# Variants of a minibinder against a Paenibacillus AAA family ATPase

The target is an AAA family ATPase from Paenibacillus: MKQILFVGQYDKTDLLFYLAKVLSQSKKVLIADYSGGRYEFAFPKIEMDSDLQEYDGFDVRENLKDYDSLQALLQESSYDIVLIDQERSETLKKWPAADHYYLVSSYDNPTMMQNVRLIHSFFEDKPVAELFTFRKILYEVHDTNNETFINDLMEKYPIHWEESLTYYPDERDLTLKIKNQFSNSVRMKGLSRPYKDVIKTIVSDILEISLKETITMMKQIERRN

The starting binder: SYDMTPAGLAFADRRARRLYKSLEKWFPAAAVAEVKDEYERLMGEGRPHEALKYLQDFLKRLQ

Co-folded model of the target and the binder:
């Protein structure tokens, strides 16, 4: 089982749905919602009285507030991949080691400052000698000219910054996000190339496969939609 | 294969150098010394993918 931690006070619901869609073609996938309510209206519900929902071949465990509830689910159900949408500093402090770490941000100052608070909580009880590899996913950014500003805000923490991913939303992606919120399937046909590039890079990282293999997987999904 | 193209080699070279600099910044010199000779050998032979993999495996063993 792999745990993938997406840290940031930013709406990642569409990204995690796309990642879960691609990964669920061959793996059993769970999205663990520590976003404080972003998933409540982000997709159609099948079982209205349950915090555990199925959405287009993967599961979503909504509105988690403690680690023990996730741990109980993981002991009772076999998942290959857990995608964790983390915006809760109080649970992040005690978070066990994950296999991959992403920081989701923009250059919006409230977002950056809240993300510094999350990173502070993540490192509060960590060993001094442990080095963590993070990859940034930078929304509303055309290039990485200012990414060192985020690095400098977090300079005291033992982070190795991998190559950042940048994405500037366009109308096609925003329109598809909204359409998917009212659909029982996660459609990916018509996503912009920049957003597809972000998704395929992350899938390639998680599955440890080539970008060529990932492109093939995504093309097959697009043909079915 | 893309990995062996000039672009693929340059990308791996950049990633390996960034990871080595992070190890120098955050780890004791004695720990970094364990990987220095093999890392420099692989980089000097134009094998940056193997250098990167070598450093990544070292980091995993420490965690």
């Amino acid at each position: 089982m792999k745990q993938i931690l997406f840290v940031g006070q930013y709406d990642k619901t569409d990204l995690l749905f796309y990642l879960a869609k691609v990964l669920s073609q061959s793996k059993k996938v769970l999205i663990a919602d520590y976003s404080g309510g972003r998933y409540e209206f982000a997709f159609p519900k099948i079982e209205m009285d349950s915090d555990l929902q199925e959405y287009d071949g993967f599961d979503v465990r909504e509105n988690l507030k403690d680690y023990d509830s996730l741990q109980a689910l993981l002991q009772e159900s076999s998942y290959d991949i857990v995608l964790i949408d983390q915006e809760r500093s109080e649970t992040l402090k005690k978070w066990p080691a994950a296999d991959h770490y992403y920081l989701v941000s923009s250059y919006d100052n409230p977002t950056m400052m809240q993300n510094v608070r999350l990173i502070h909580s993540f490192f509060e009880d960590k060993p001094v000698a442990e080095l963590f590899t993070f990859r940034k996913i930078l929304y509303e950014v055309h290039d990485t000219n200012n990414e060192t500003f985020i690095n400098d805000l977090m300079e005291k923490y033992p982070i190795h910054w991998e190559e950042s991913l940048t994405y500037y939303p366009d109308e096609r992606d925003l329109t598809l996000k909204i359409k998917n919120q009212f659909s029982n399937s996660v459609r990916m046909k018509g996503l912009s190339r920049p957003y597809k590039d972000v998704i395929k890079t992350i899938v390639s990282d998680i599955l440890e496969i080539s970008l060529k293999e990932t492109i093939t997987m995504m093309k097959q999904i697009e043909r079915r939609n | 294969s893309y990995d062996m193209t000039p672009a693929g080699l340059a990308f791996a070279d950049r990633r390996a150098r960034r990871l080595y600099k992070s190890l120098e910044k955050w780890f004791p010199a004695a720990a970094v010394a364990e990987v220095k000779d093999e890392y420099e050998r692989l980089m000097g032979e134009g094998r940056p993918h193997e250098a990167l993999k070598y450093l990544q495996d070292f980091l995993k063993r420490l965690q």

Nothing here is measured; every structure and every effect on binding is a model's prediction.

## L19S

The predicted effect of L19S is weaker binding than that of the parent, which for now is the starting design. Leu19, in the binder's first helix, rests against His160 on a strand of the target. The mutant cannot be placed with confidence, but serine is probably too small and polar to cover the ring as leucine does.

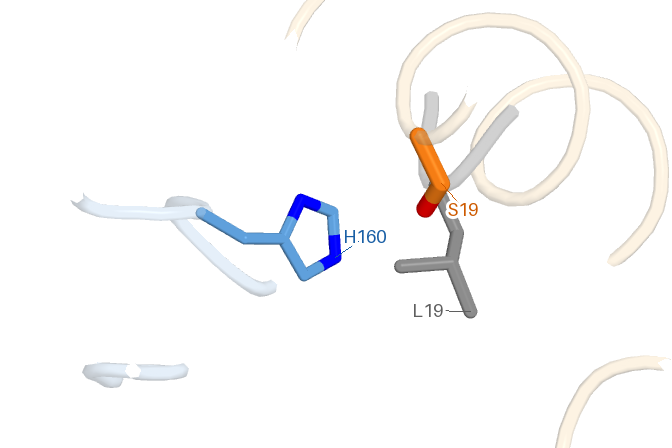
L19S laid onto the parent's pose near target His160, with the old side chain gray, the new one orange and the target's residues blue. Throughout, dashed lines are the polar contacts of just the one model drawn; the text follows the consensus of the predictions, so the two can differ.

## L59Y

With L59Y, the binder is predicted to bind less well than the parent. Leu59, in the binder's third helix, lies against target Leu131, an ordinary hydrophobic pairing. No reliable pose emerges with tyrosine, whose ring and hydroxyl may need more room than this spot offers.

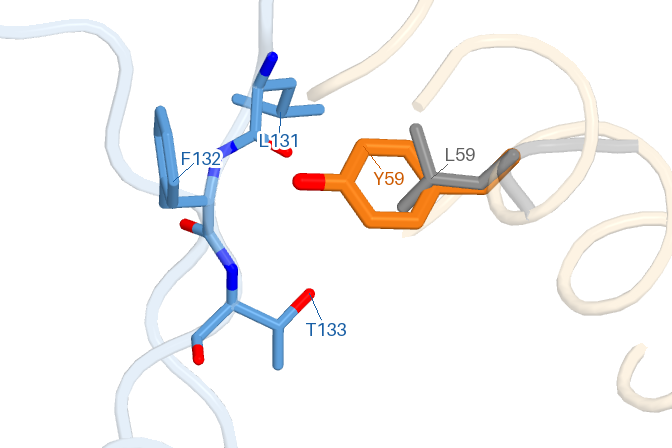
L59Y on the parent's pose, with target Leu131, Phe132 and Thr133.

## L19Q

Checked in silico, L19Q looks like a downgrade. Again the leucine against target His160 is replaced, and again the bound position is uncertain. Glutamine is much nearer leucine's size than serine is, so the two mutants together suggest that nonpolar character matters here. Leucine stays.

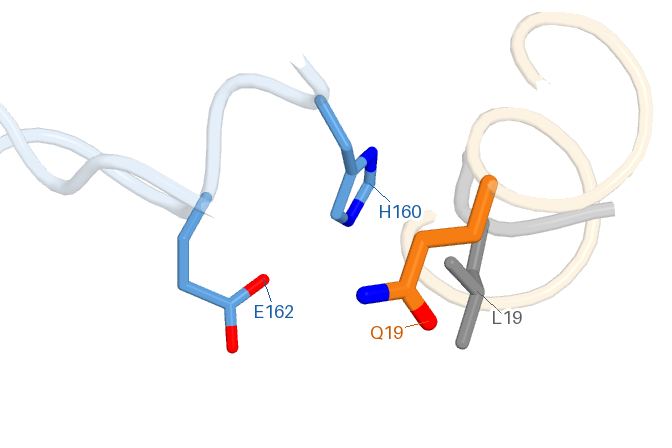
L19Q on the parent's pose, beside target His160 and Glu162.

## R18N

As for R18N, it is predicted to bind more tightly than the parent. Arg18, in the binder's first helix, forms a salt bridge with target Glu163. Asparagine gives that up, settles against target His160 and hydrogen bonds to the backbone of target Trp161, while binder Arg15 gains packing against Glu163.

A short amide is well suited to pairing with exposed backbone, and the lost bridge may be cheap because binder Arg14 already engages the same glutamate. This mutant becomes the parent.

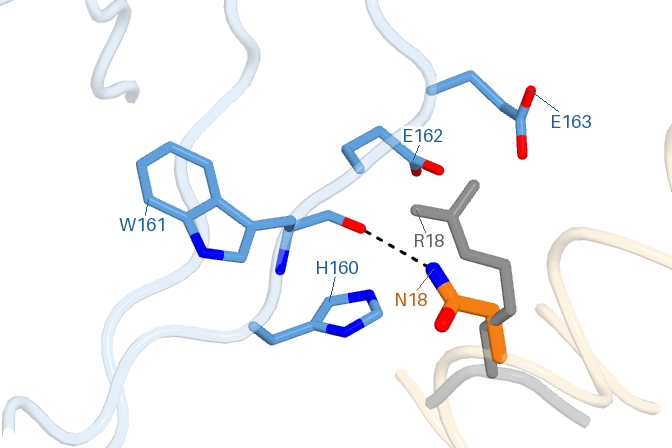
R18N with target His160, Trp161, Glu162 and Glu163.

## W26T

The expected effect of W26T is much weaker binding. Trp26, in the binder's first helix, spreads its indole over Leu131, Tyr157 and Pro158 in the target's loops. The threonine mutant finds no convincing pose. So small a side chain could hardly span that patch, which suggests the tryptophan is a hydrophobic anchor.

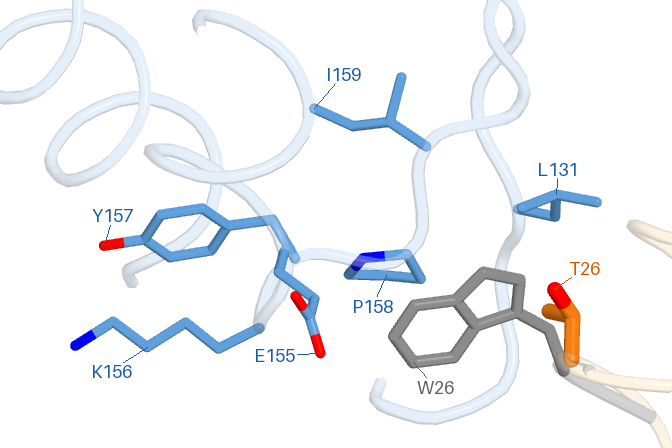
W26T on the parent's pose, with target residues including Leu131, Tyr157 and Pro158.

## S22H

If S22H is made, the binder is predicted to bind far worse. Ser22, in the binder's first helix, both touches target His160 and hydrogen bonds to it. With histidine there is no trustworthy pose to inspect, but a ring plausibly crowds a place where helix and strand approach closely.

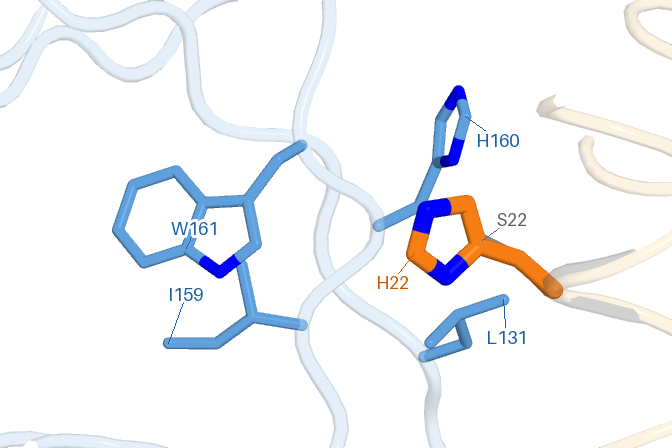
S22H on the parent's pose, with target Leu131, Ile159, His160 and Trp161.

## Y2L

In the computed comparison, Y2L looks like a wash. Position 2 is in a binder loop, and neither residue keeps a consistent contact with the target. Elsewhere, binder Arg15 loses its packing against target Glu162, and binder Asn18 lets go of target His160 and Trp161. Those losses carry no evident cost, a hint that these contacts are marginal. The parent keeps its tyrosine.

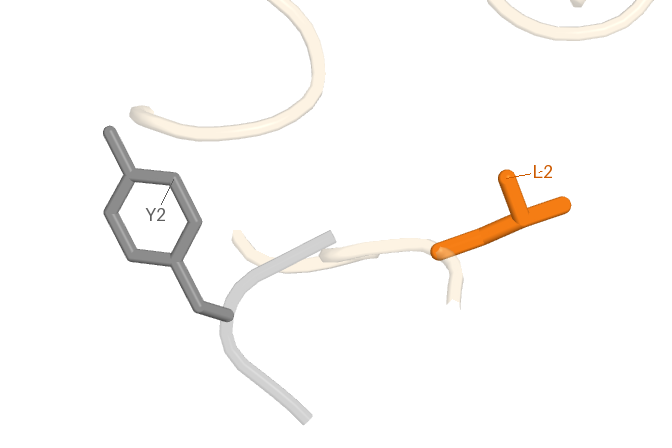
Y2L with the parent laid onto the mutant's pose and no target residue near enough to draw.

## F11Q

For F11Q, the prediction is tighter binding than the parent's. Phe11, in the binder's first helix, puts a nonpolar ring against target Glu163. Glutamine hydrogen bonds to that residue instead, and an amide is probably the better neighbour for a carboxylate.

Binder Asn18 loses its contacts with target His160 and Trp161 here too, so the earlier benefit of R18N may owe as much to removing arginine as to anything asparagine touches. F11Q is carried forward alongside R18N.

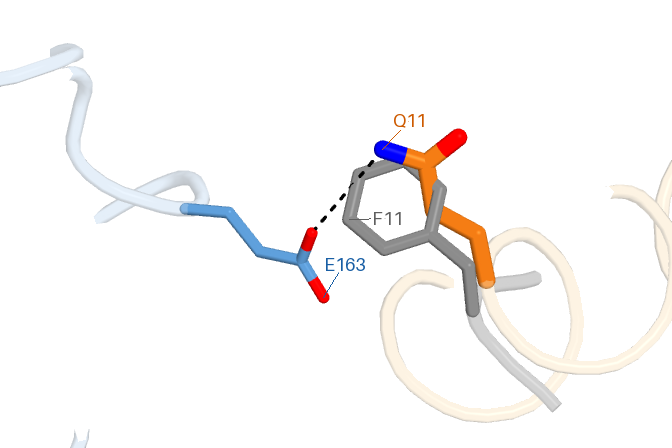
F11Q beside target Glu163.

## L19D

The modelled result of L19D is that binding gets much weaker. The binder's leucine against target His160 gives way to a short, charged side chain, and the complex can no longer be placed with confidence. Stripping water from a carboxylate is costly, which fits the reading from serine and glutamine that this position prefers a nonpolar residue.

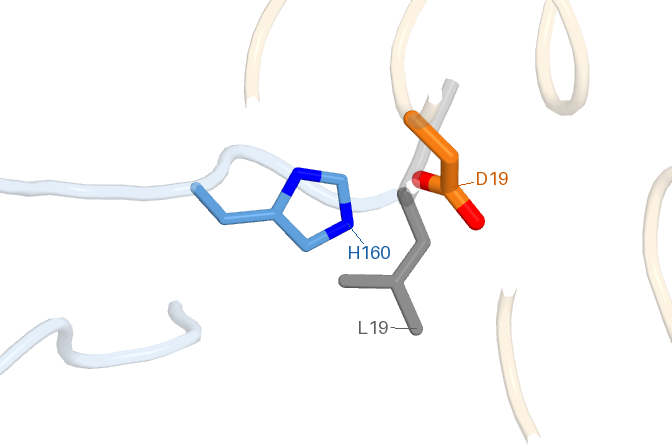
L19D beside target His160.

## R14H

With R14H, the binder is expected to bind worse. Arg14, in the binder's first helix, makes a salt bridge with target Glu163. Histidine still touches the glutamate but, being shorter and mostly neutral, does not replace the charge pair.

Binder Arg15 also loses packing against target Glu162 and Glu163. Binder Asn18 regains its contacts with target His160 and Trp161, apparently without making up the difference, and the change is dropped.

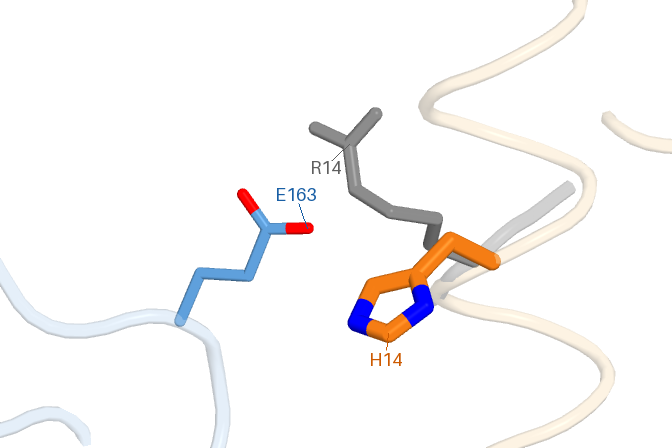
R14H beside target Glu163.

## S22N

Checked in silico, S22N looks like a large downgrade. Like serine, asparagine touches target His160 and hydrogen bonds to it. Binder Gln11 gains packing against target Glu163 and binder Asn18 recovers its bond to the backbone of target Trp161, while binder Arg15 loses packing against target Glu162.

These contacts do not explain so large a drop. Taken with S22H, the result suggests there is little room for anything bigger than serine.

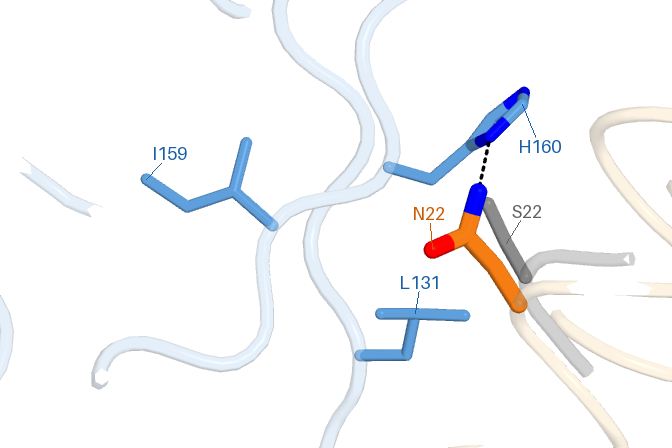
S22N with target Leu131, Ile159 and His160.

## R14Q

As for R14Q, it is predicted to bind far more loosely than the parent. The change removes the arginine that pairs with target Glu163, and no dependable pose results. Glutamine suits that same glutamate from binder position 11, but position 14 seems to need arginine's charge, its reach, or both.

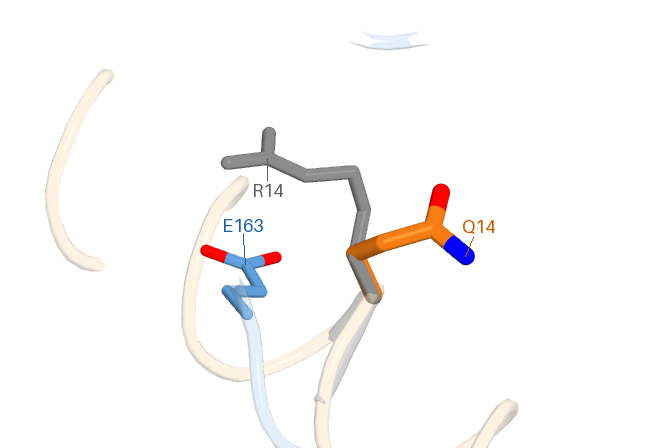
R14Q on the parent's pose, beside target Glu163.

## F27L

The predicted effect of F27L is stronger binding. Phe27, in the loop after the binder's first helix, leans on target Leu131, whereas leucine only grazes target Ala129 and Leu131. Meanwhile Lys53, in the binder's third helix, gains a salt bridge with target Glu208.

The lighter local contact does not itself explain the gain. Perhaps the smaller side chain lets the binder settle so that the new charge pair can form. F27L joins F11Q and R18N in the parent.

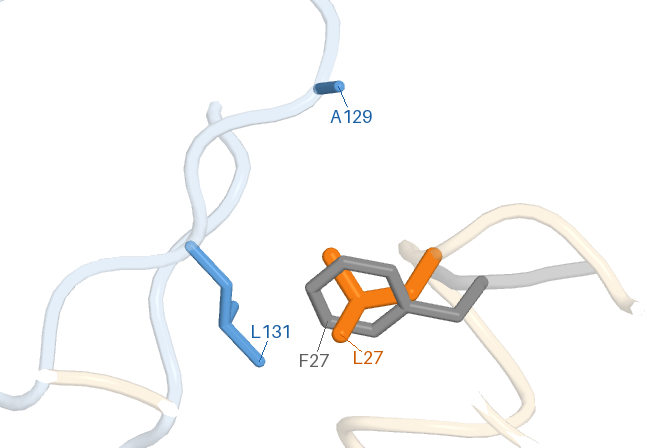
F27L with target Ala129 and Leu131.

## R14H on F11Q/R18N/F27L

If R14H is made on this parent, the binder is predicted to bind far worse. The salt bridge to target Glu163 goes, and this time histidine keeps no stable contact with the target. Binder Gln11 also loses its hydrogen bond to Glu163, and binder Arg15 its packing against target Glu162.

The same change costs more than it does with Phe27 in the binder, so the size of a penalty can depend on the background. Arginine stays.

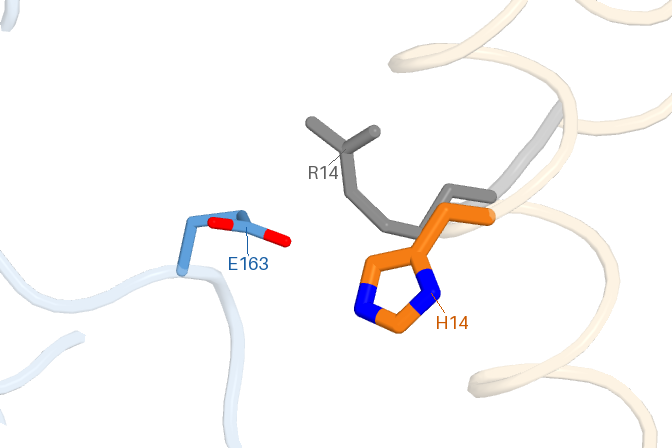
R14H in the F11Q/R18N/F27L binder, beside target Glu163.

## Q63L

By computation, Q63L looks like a step down. Gln63, the binder's last residue, lies against target Glu130 and Phe132 and hydrogen bonds to the backbone of target Leu131. Leucine preserves the packing but loses the hydrogen bond, which may account for the cost, as may placing a nonpolar side chain beside polar backbone.

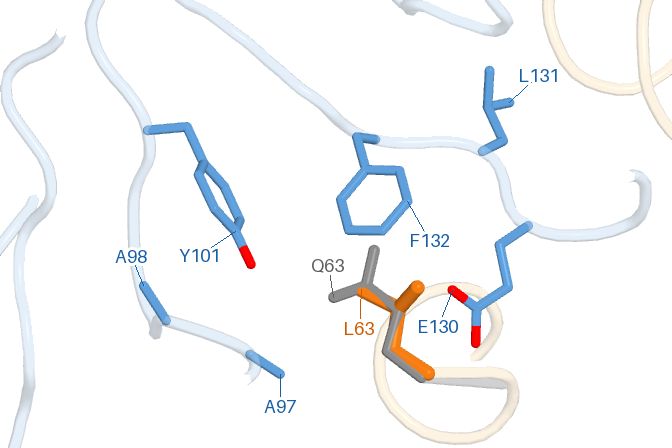
Q63L with target residues including Glu130, Leu131 and Phe132.

## R14Y

For R14Y, the model predicts much looser binding. Tyrosine cannot reproduce the salt bridge with target Glu163, and the mutant's placement is uncertain. Histidine, glutamine and tyrosine can all donate hydrogen bonds, yet none stands in for binder Arg14, which points to a need for a long, positively charged side chain.

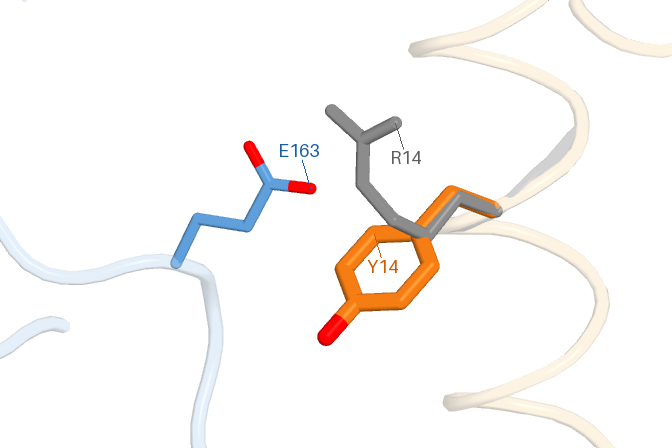
R14Y on the parent's pose, beside target Glu163.

## R15N

The computed effect of R15N is far weaker binding. Arg15, in the binder's first helix, lies along target Glu162 and Glu163 and forms a salt bridge with Glu162, though it also sits near the like charge of target Arg135. Asparagine merely brushes Glu163, and the bridge from binder Lys53 to target Glu208 disappears too. Any relief from repulsion seems much smaller than the loss of these pairings.

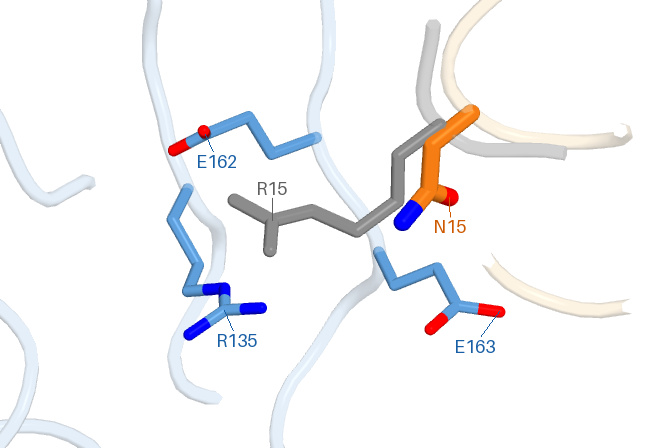
R15N with target Arg135, Glu162 and Glu163.

## Q63R

With Q63R, the binder is expected to bind about as well as the parent. Glutamine's packing against target Glu130 and Phe132 and its bond to the backbone of target Leu131 give way to glancing contacts with those residues and with target Ala98, Tyr101 and Thr133.

The hydrogen bond therefore seems dispensable, and leucine's trouble at this position may have more to do with its lack of polarity. The parent keeps glutamine.

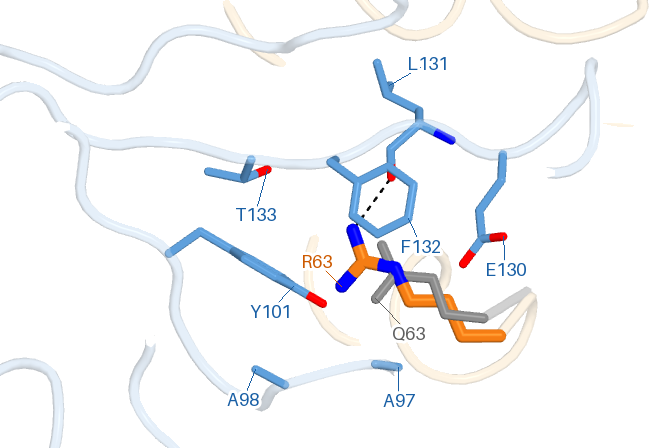
Q63R with target residues including Tyr101, Glu130, Leu131, Phe132 and Thr133.

## F11Q/R18N/F27L

The best design of the series is F11Q/R18N/F27L. It is predicted to bind far better than the starting binder, and its interface is modelled with confidence.

Its sequence: SYDMTPAGLAQADRRARNLYKSLEKWLPAAAVAEVKDEYERLMGEGRPHEALKYLQDFLKRLQ

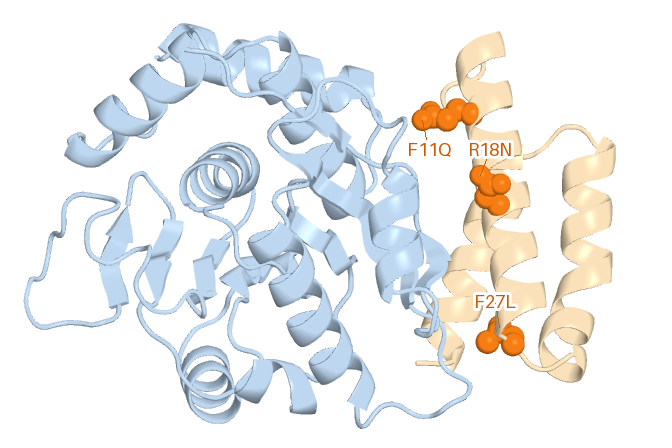
The whole complex, with the target pale blue, the binder pale orange and the F11Q/R18N/F27L side chains as orange spheres.

## What this target wants from a binder

The predictions favor positive charge and hydrogen bond donors facing target Glu162 and Glu163. That means arginine at binder positions 14 and 15, where every replacement tried does worse, and glutamine over phenylalanine at 11. More charge is not always better, since asparagine is preferred to arginine at 18 despite making no steady contact in the final complex.

Against target His160, they favor a nonpolar leucine at binder position 19 and a small, hydrogen-bonding serine at 22. They argue against polar or acidic residues at the first and added bulk at the second.

Around target Leu131, they favor hydrophobic side chains of suitable size. Binder Trp26 supplies a broad ring that also covers target Lys156, Tyr157 and Pro158 in the final complex, and shrinking it to threonine is heavily penalized. At binder positions 27 and 59, by contrast, leucine does better than the aromatic alternative tried.

Binder Lys53 adds a salt bridge to target Glu208, though no mutant tests it directly. At binder position 63, the predictions favor a long polar side chain, glutamine or arginine, over leucine.